The surface in question is a patch of short helical stretches and adjoining loops on an acyl carrier protein from Streptomyces bohaiensis. A helical minibinder of 77 residues covers it. The structures and effects that follow are computed by a structural model, and none has been measured.

The target sequence: MNDQHAAATAGPSEDERAVQDWVLERLAAHLEVPVEQLPEDAVFTEVGLSSIRAVELVTEIEEQYDLELSPVLLYDHPSVLEVARRVTEARRGVAAGADG

The starting binder: SNASPEDIREEEEIRAELRPEREKLESLYNELAETMRKGKGKKELERQEELDEEIDAQEAIIARIERRLDRVLERMQ

The two are predicted to dock like this:
């Protein structure tokens, strides 16, 4: 009912940021480093995440958010930010379908 | 852009080289995920380790091709 509709698309929503923060914490745990050492948009291959641990991370994300994600997420140079966007979109798609 | 015809042809050739390597990487990740879903038996763990090594090698191949592409794209700027 005002201009705030456009603000929802300006940057990561609070939901998306929460996913980003959670994924970054899990990435740090898999790498066995303090999360403070990782950039917020860490790229999985650049920070040394092995393929096995990457699949484990995706499985953890699926369980945390009750989603089915495709391993396709892993082969397009994924980052924490990109994963968070994909998770948030998937969550919104499930909610929209349930309402419909 | 100011890209020469030679640079445009090189870019397309590199992208054509890259496409099947990316498709192979996709296939390897799909197999890894499926193998991990099947369980933690000794045979499955051995296959997972083999796939991890194959994925590393495939990512190195792709990275070399992507560096060639980056150099061409930089010349075309």

Each step applies one or more mutations to the reference, the best design so far, which at the outset is the starting binder.

## Step 1: N30H

N30, in the binder's first helix, only grazes target P71. The N30H variant is predicted to bind about as strongly as the reference, which stays in place. Histidine also just grazes the proline, so the larger side chain appears to add little here.

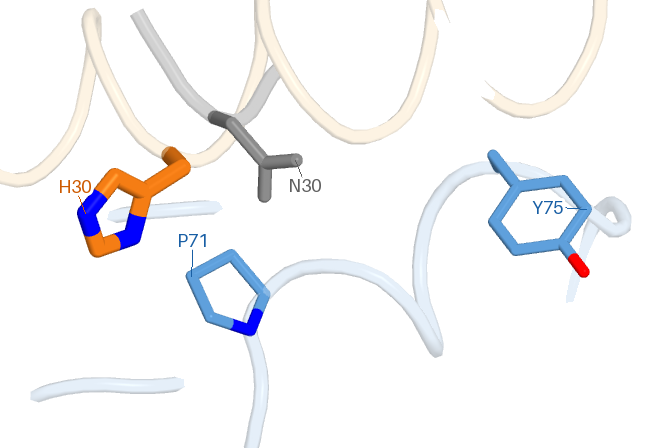
N30H near target P71 and Y75, with the old side chain gray, the new one orange and the target's residues blue. Throughout, dashed lines are the polar contacts of just the one model drawn; the text counts only contacts that most of the models share.

## Step 2: Y29N

Binder Y29, also in the first helix, lies against target S51, V55, L74 and Y75. Predicted engagement of the target wanes with Y29N, and the mutation is discarded. The model cannot place this variant with confidence. A short polar amide probably cannot cover the largely nonpolar surface that the ring spans.

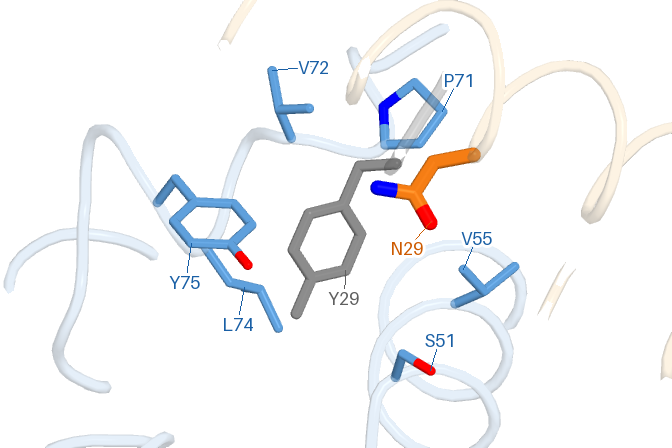
Y29N with target S51, V55, P71, V72, L74 and Y75.

## Step 3: Y29S/L32E/I55D/E59G

Besides Y29, this step changes binder L32, which rests on target S51, I52 and V55, and two second-helix residues: I55, against target S51, and E59, skimming target T45. The variant is dropped, as it is expected to bind worse. No reliable pose emerges. Trading nonpolar contacts for a serine and two acids is a plausible cause, though the mutations cannot be separated.

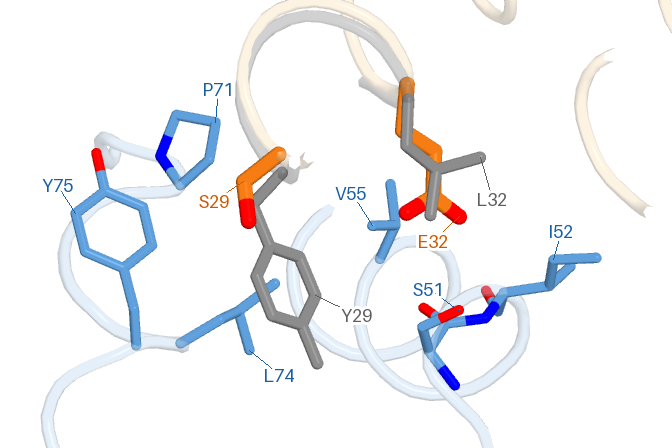
Y29S and L32E laid onto the earlier design's pose, with target S51, I52, V55, P71, L74 and Y75.

## Step 4: E26S

E26, in the binder's first helix, leans on target Y75. Modelled binding of E26S roughly matches that of the reference, which is retained. The serine only brushes target V72, while binder R22 now meets Y75, perhaps making up for the lost contact.

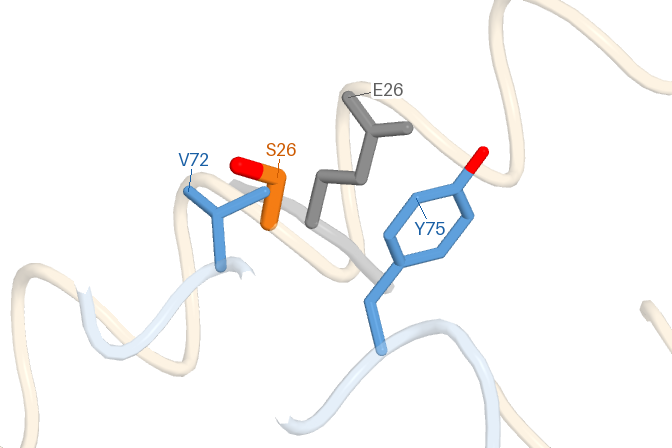
E26S with target V72 and Y75.

## Step 5: I55F

Binder I55 sits against target S51. With I55F, predicted engagement weakens, and isoleucine stays. The variant's position on the target is uncertain. Both side chains are hydrophobic, so the likely difficulty is shape: a rigid ring may not fit beside the serine.

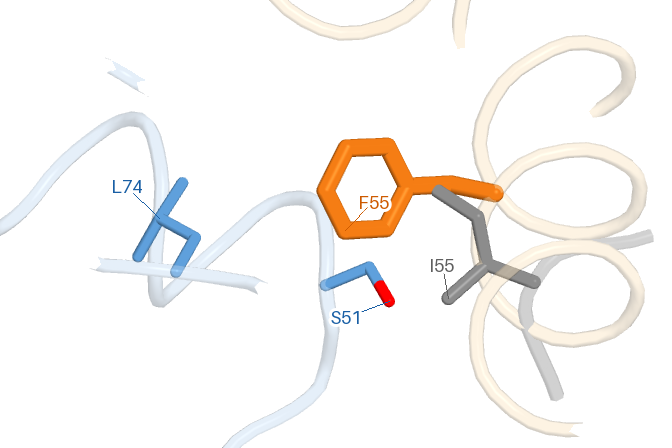
I55F with target S51 and L74.

## Step 6: L25V/N30H/A57V

In the binder's first helix, L25 contacts target Y75 and N30 grazes target P71; A57, in the second, has no lasting target contact. The variant is a keeper, predicted to bind better, and becomes the reference. V25 keeps the Y75 contact, H30 now rests fully on P71, and binder Y29 gains target V72, while V57 stays off the interface. The smaller valine may let the helix settle closer, but no mutation can take sole credit, and N30H alone was neutral.

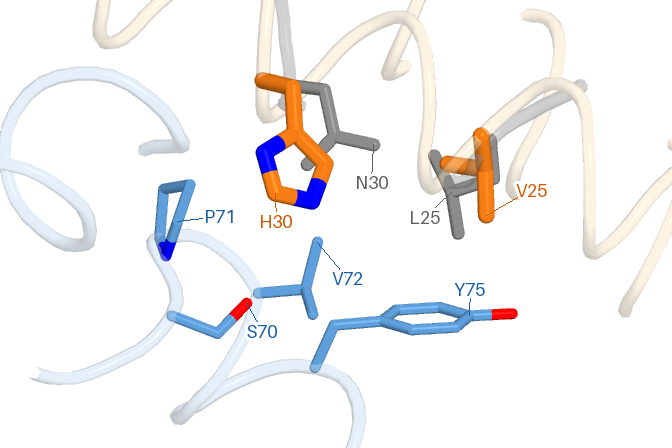
N30H and L25V with target S70, P71, V72 and Y75.

## Step 7: Y29F/L32F/M36R/I62V

Binder Y29 now hydrogen-bonds to target S51 and also touches V55 and V72. Binder L32 and M36 share target I52 and V55, with M36 reaching E56, and binder I62 skims target Y75. The variant is predicted to bind far less strongly than the reference and is set aside. It has no dependable pose. Losing the tyrosine hydroxyl, enlarging position 32 and putting a charge beside nonpolar residues could each contribute.

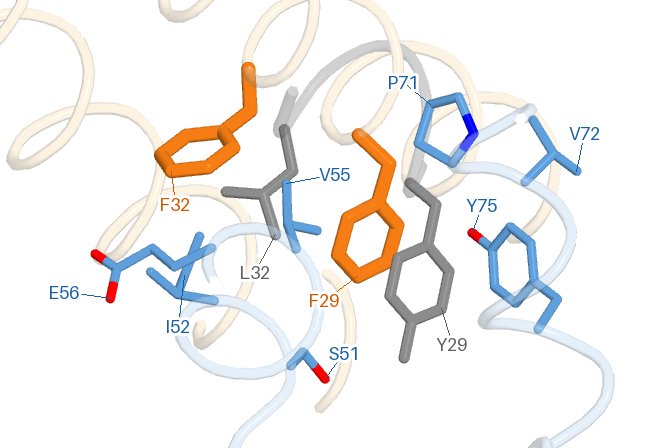
Y29F and L32F with target S51, I52, V55, E56, P71, V72 and Y75.

## Step 8: E26S

In the current reference, binder E26 lies on target V72, close to the like charge of target D76. Computed engagement falls sharply with E26S, so the glutamate stays. The model finds no convincing placement. Removing a repulsion might be expected to help, and the contacts do not explain why a mutation that was neutral in step 4 now costs so much. Its effect evidently depends on the rest of the binder.

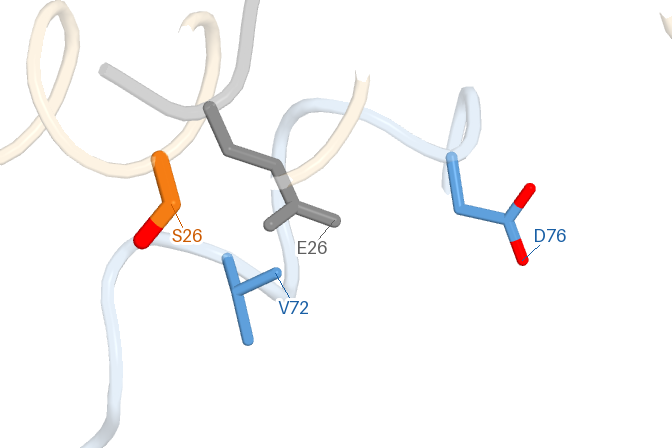
E26S with target V72 and D76.

## Step 9: I14L/E26S/Q48S

E26S is joined by mutations at binder I14, which makes no steady target contact, and Q48, which brushes target I52 from the second helix. This variant is dropped, with much worse predicted binding. Its pose is unresolved. E26S alone did similar harm to this reference, so the other mutations need not be at fault.

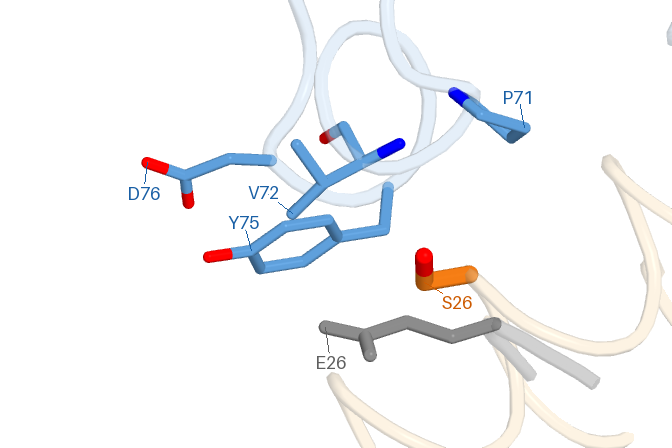
E26S with target P71, V72, Y75 and D76.

## Step 10: H30G/L32F/M36H

Binder H30 covers target P71, while binder L32 and M36 cover target I52 and V55. The model predicts much weaker binding than for the reference, which stands. It cannot dock the variant reliably. Glycine removes a side chain and tends to destabilize helices, and the two new rings may fit poorly where aliphatic chains lay.

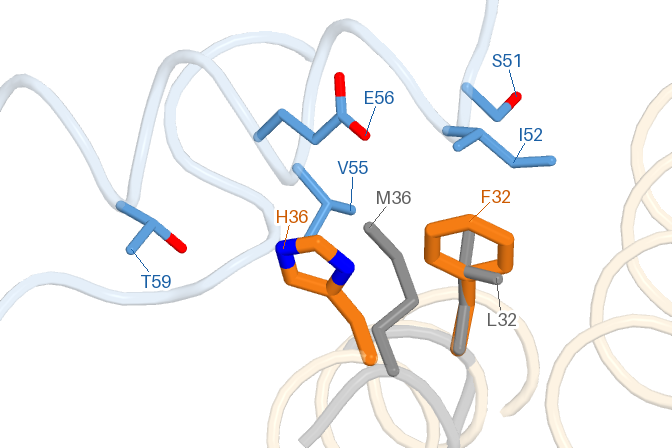
L32F and M36H laid onto the earlier design's pose, with target S51, I52, V55, E56 and T59.

## Step 11: V25T/L32E/A33S/M36L

These mutations run along the binder's first helix, where V25 meets target Y75, A33 meets target P71, and L32 and M36 meet target I52 and V55. Predicted engagement declines steeply, and nothing is carried forward. No binding mode is well defined. The face becomes more polar, and burying glutamate against isoleucine and valine is a likely, though unisolated, cost.

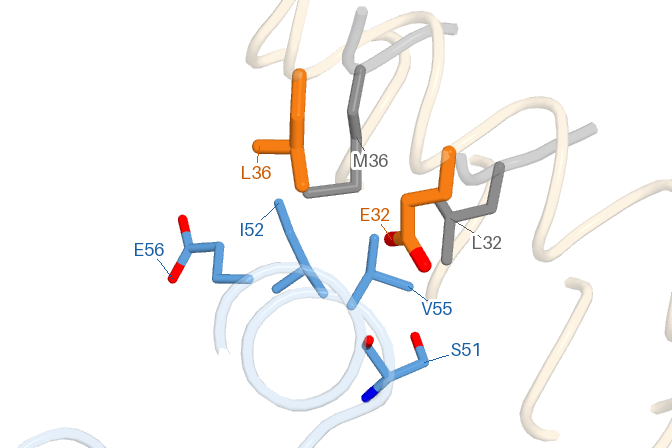
L32E and M36L with target S51, I52, V55 and E56.

## Step 12: L32T/I55L/E59A/I62E

Binder L32 and I55 both touch target S51, with L32 also on I52 and V55. Binder E59 now lies against target Y75, which binder I62 skims. The variant is dropped, since it is expected to bind far worse. Its placement is unreliable. Threonine may be too short and polar to replace leucine, but any of the mutations could be responsible.

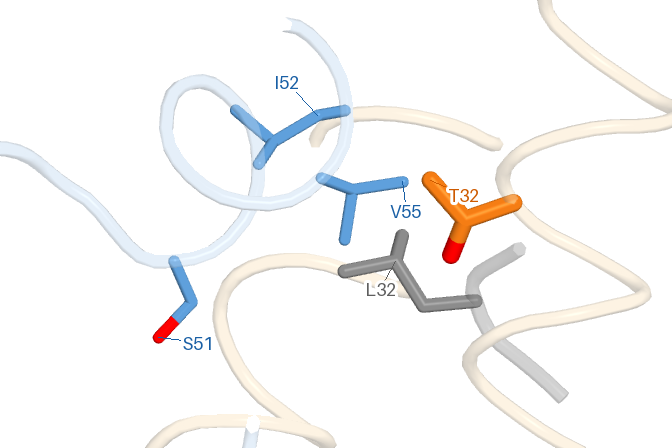
L32T with target S51, I52 and V55.

## Step 13: I62A

I62, in the binder's second helix, makes only glancing contact with target Y75. The I62A variant is predicted to bind far more strongly and becomes the reference. Alanine touches Y75 just as lightly, so the contacts do not explain the gain. Less bulk or a more stable helix may help the binder seat itself. The valine and glutamate tried here came with other mutations and cannot test that idea.

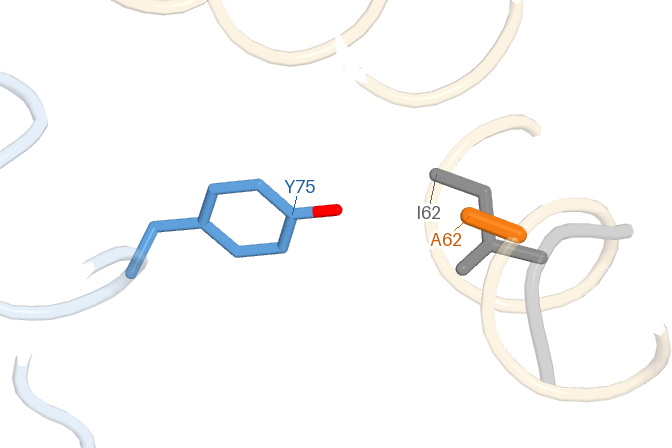
I62A with target Y75.

## Step 14: E26F/A33L/Q48F/I55Y

Binder E26 contacts target V72, A33 contacts target P71, Q48 brushes target I52, and I55 contacts target S51. Modelled engagement fades markedly, and the reference is unchanged. The variant has no trustworthy pose. Every replacement adds bulk, which suggests crowding, in keeping with the earlier result for a ring at binder position 55.

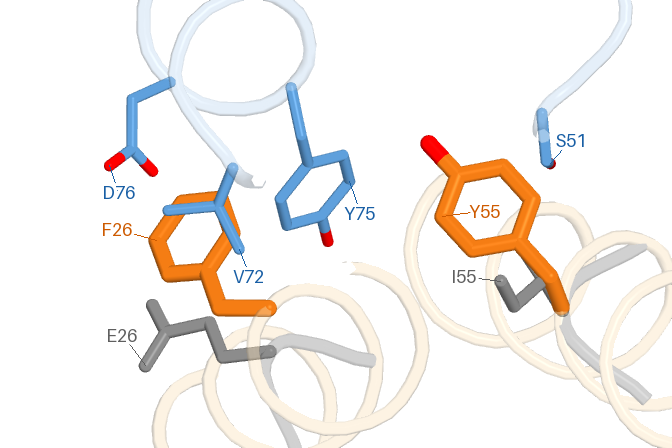
I55Y and E26F laid onto the earlier design's pose, with target S51, V72, Y75 and D76.

## Step 15: L32K/Q48L/D52M

D52, in the binder's second helix, hydrogen-bonds to the backbone of target S51 and rests against target I52, a residue that binder L32 also contacts and Q48 brushes. The variant is dropped for much poorer predicted binding. The model leaves its position in doubt. Methionine cannot reproduce the aspartate's hydrogen bond, and lysine brings charge to a nonpolar patch; either could matter.

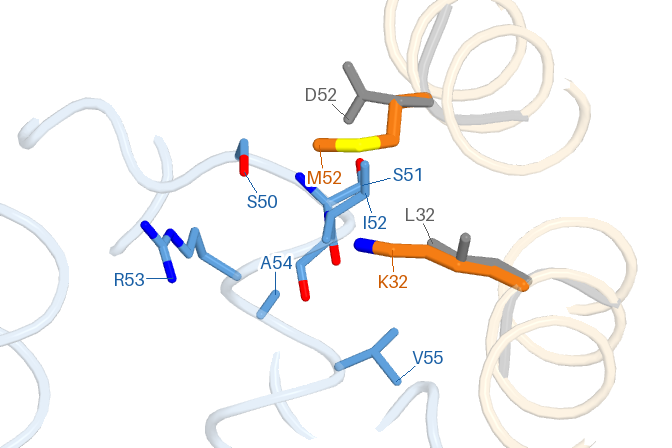
D52M and L32K laid onto the earlier design's pose, with target S50, S51, I52, R53, A54 and V55.

## Step 16: D52L

Here binder D52, with its hydrogen bond to the target S51 backbone, is changed alone. D52L is predicted to bind far less strongly than the reference, so aspartate stays. No well-supported pose remains. Leucine has a similar branched shape but cannot accept a hydrogen bond, suggesting that the polar link matters more than extra hydrophobic surface near target I52.

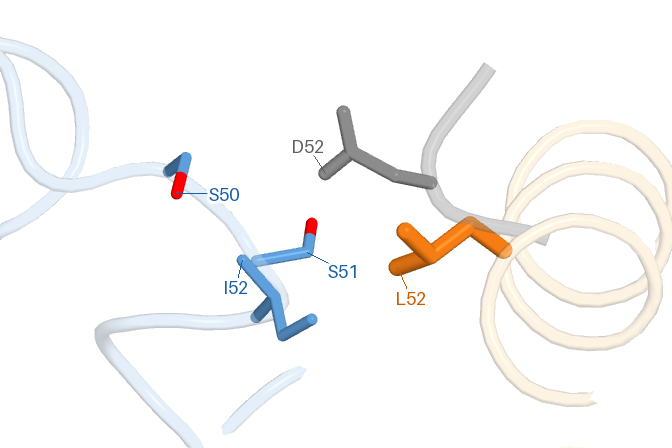
D52L with target S50, S51 and I52.

## Step 17: E26S/E34A/Q48S/E59A

Binder E26 sits on target V72 near D76, E34 has no persistent target contact, Q48 brushes target I52, and E59 lies against target Y75. Predicted engagement intensifies, and the variant becomes the reference. S26, S48 and A59 only graze V72, I52 and Y75 respectively, and A34 remains off the interface. Shedding negative charge may suit a surface bearing D76. Given the mixed history of E26S, however, the gain belongs to the combination in this background.

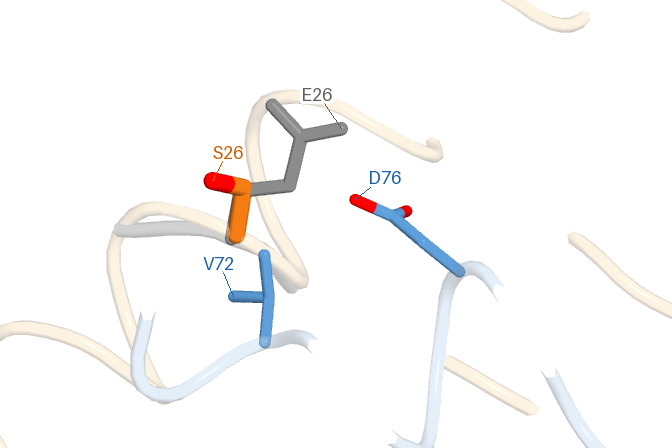
E26S with target V72 and D76.

## Step 18: V25L/A33L/S48F

Binder V25 contacts target Y75, A33 contacts target P71, and S48 skims target I52. The variant is dropped, as it is computed to bind far worse. It cannot be positioned with any certainty. All the side chains grow, and leucine at 33 may hold the helix away from the proline, although that mutation is never tested alone.

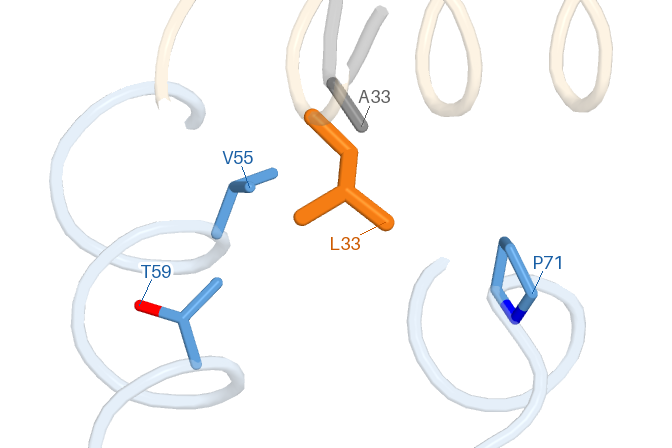
A33L with target V55, T59 and P71.

## The resulting design

The best design overall comes from step 17 and carries L25V/E26S/N30H/E34A/Q48S/A57V/E59A/I62A. It has a confidently modelled interface and is predicted to bind far better than the starting binder.

Its sequence: SNASPEDIREEEEIRAELRPEREKVSSLYHELAATMRKGKGKKELERSEELDEEIDVQAAIAARIERRLDRVLERMQ

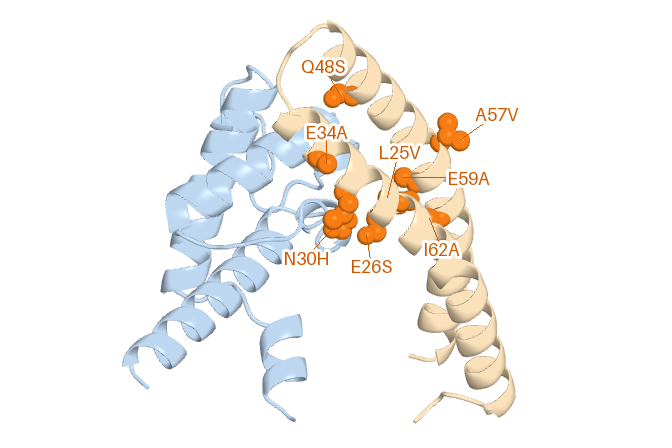
The whole final complex, with the target pale blue, the binder pale orange and the side chains that differ from the start as orange spheres.

The predictions favor a mostly nonpolar first helix. Tyrosine at binder position 29 spans target S51, V55, V72 and Y75 and hydrogen-bonds to S51. Aliphatic L32 and M36 cover target I52 and V55, while small A33 and the H30 ring meet target P71. Binder V25 and R22 lie against target Y75, and the arginine forms a salt bridge with target D76.

On the second helix, the predictions favor aspartate at 52 to bond with the target S51 backbone, isoleucine at 55 beside that serine, and alanine at 62. Small, uncharged residues at binder positions 26, 48 and 59 are favored together, though only in the company of E34A and I62A.

Single mutations argue against a short polar residue at binder position 29, a hydrophobic replacement at 52 and an aromatic ring at 55. Combined mutations argue, less directly, against charge or rings at 32 and 36 and extra bulk at 33. In the model, this target favors close-fitting nonpolar side chains, anchored by hydrogen bonds at its S51.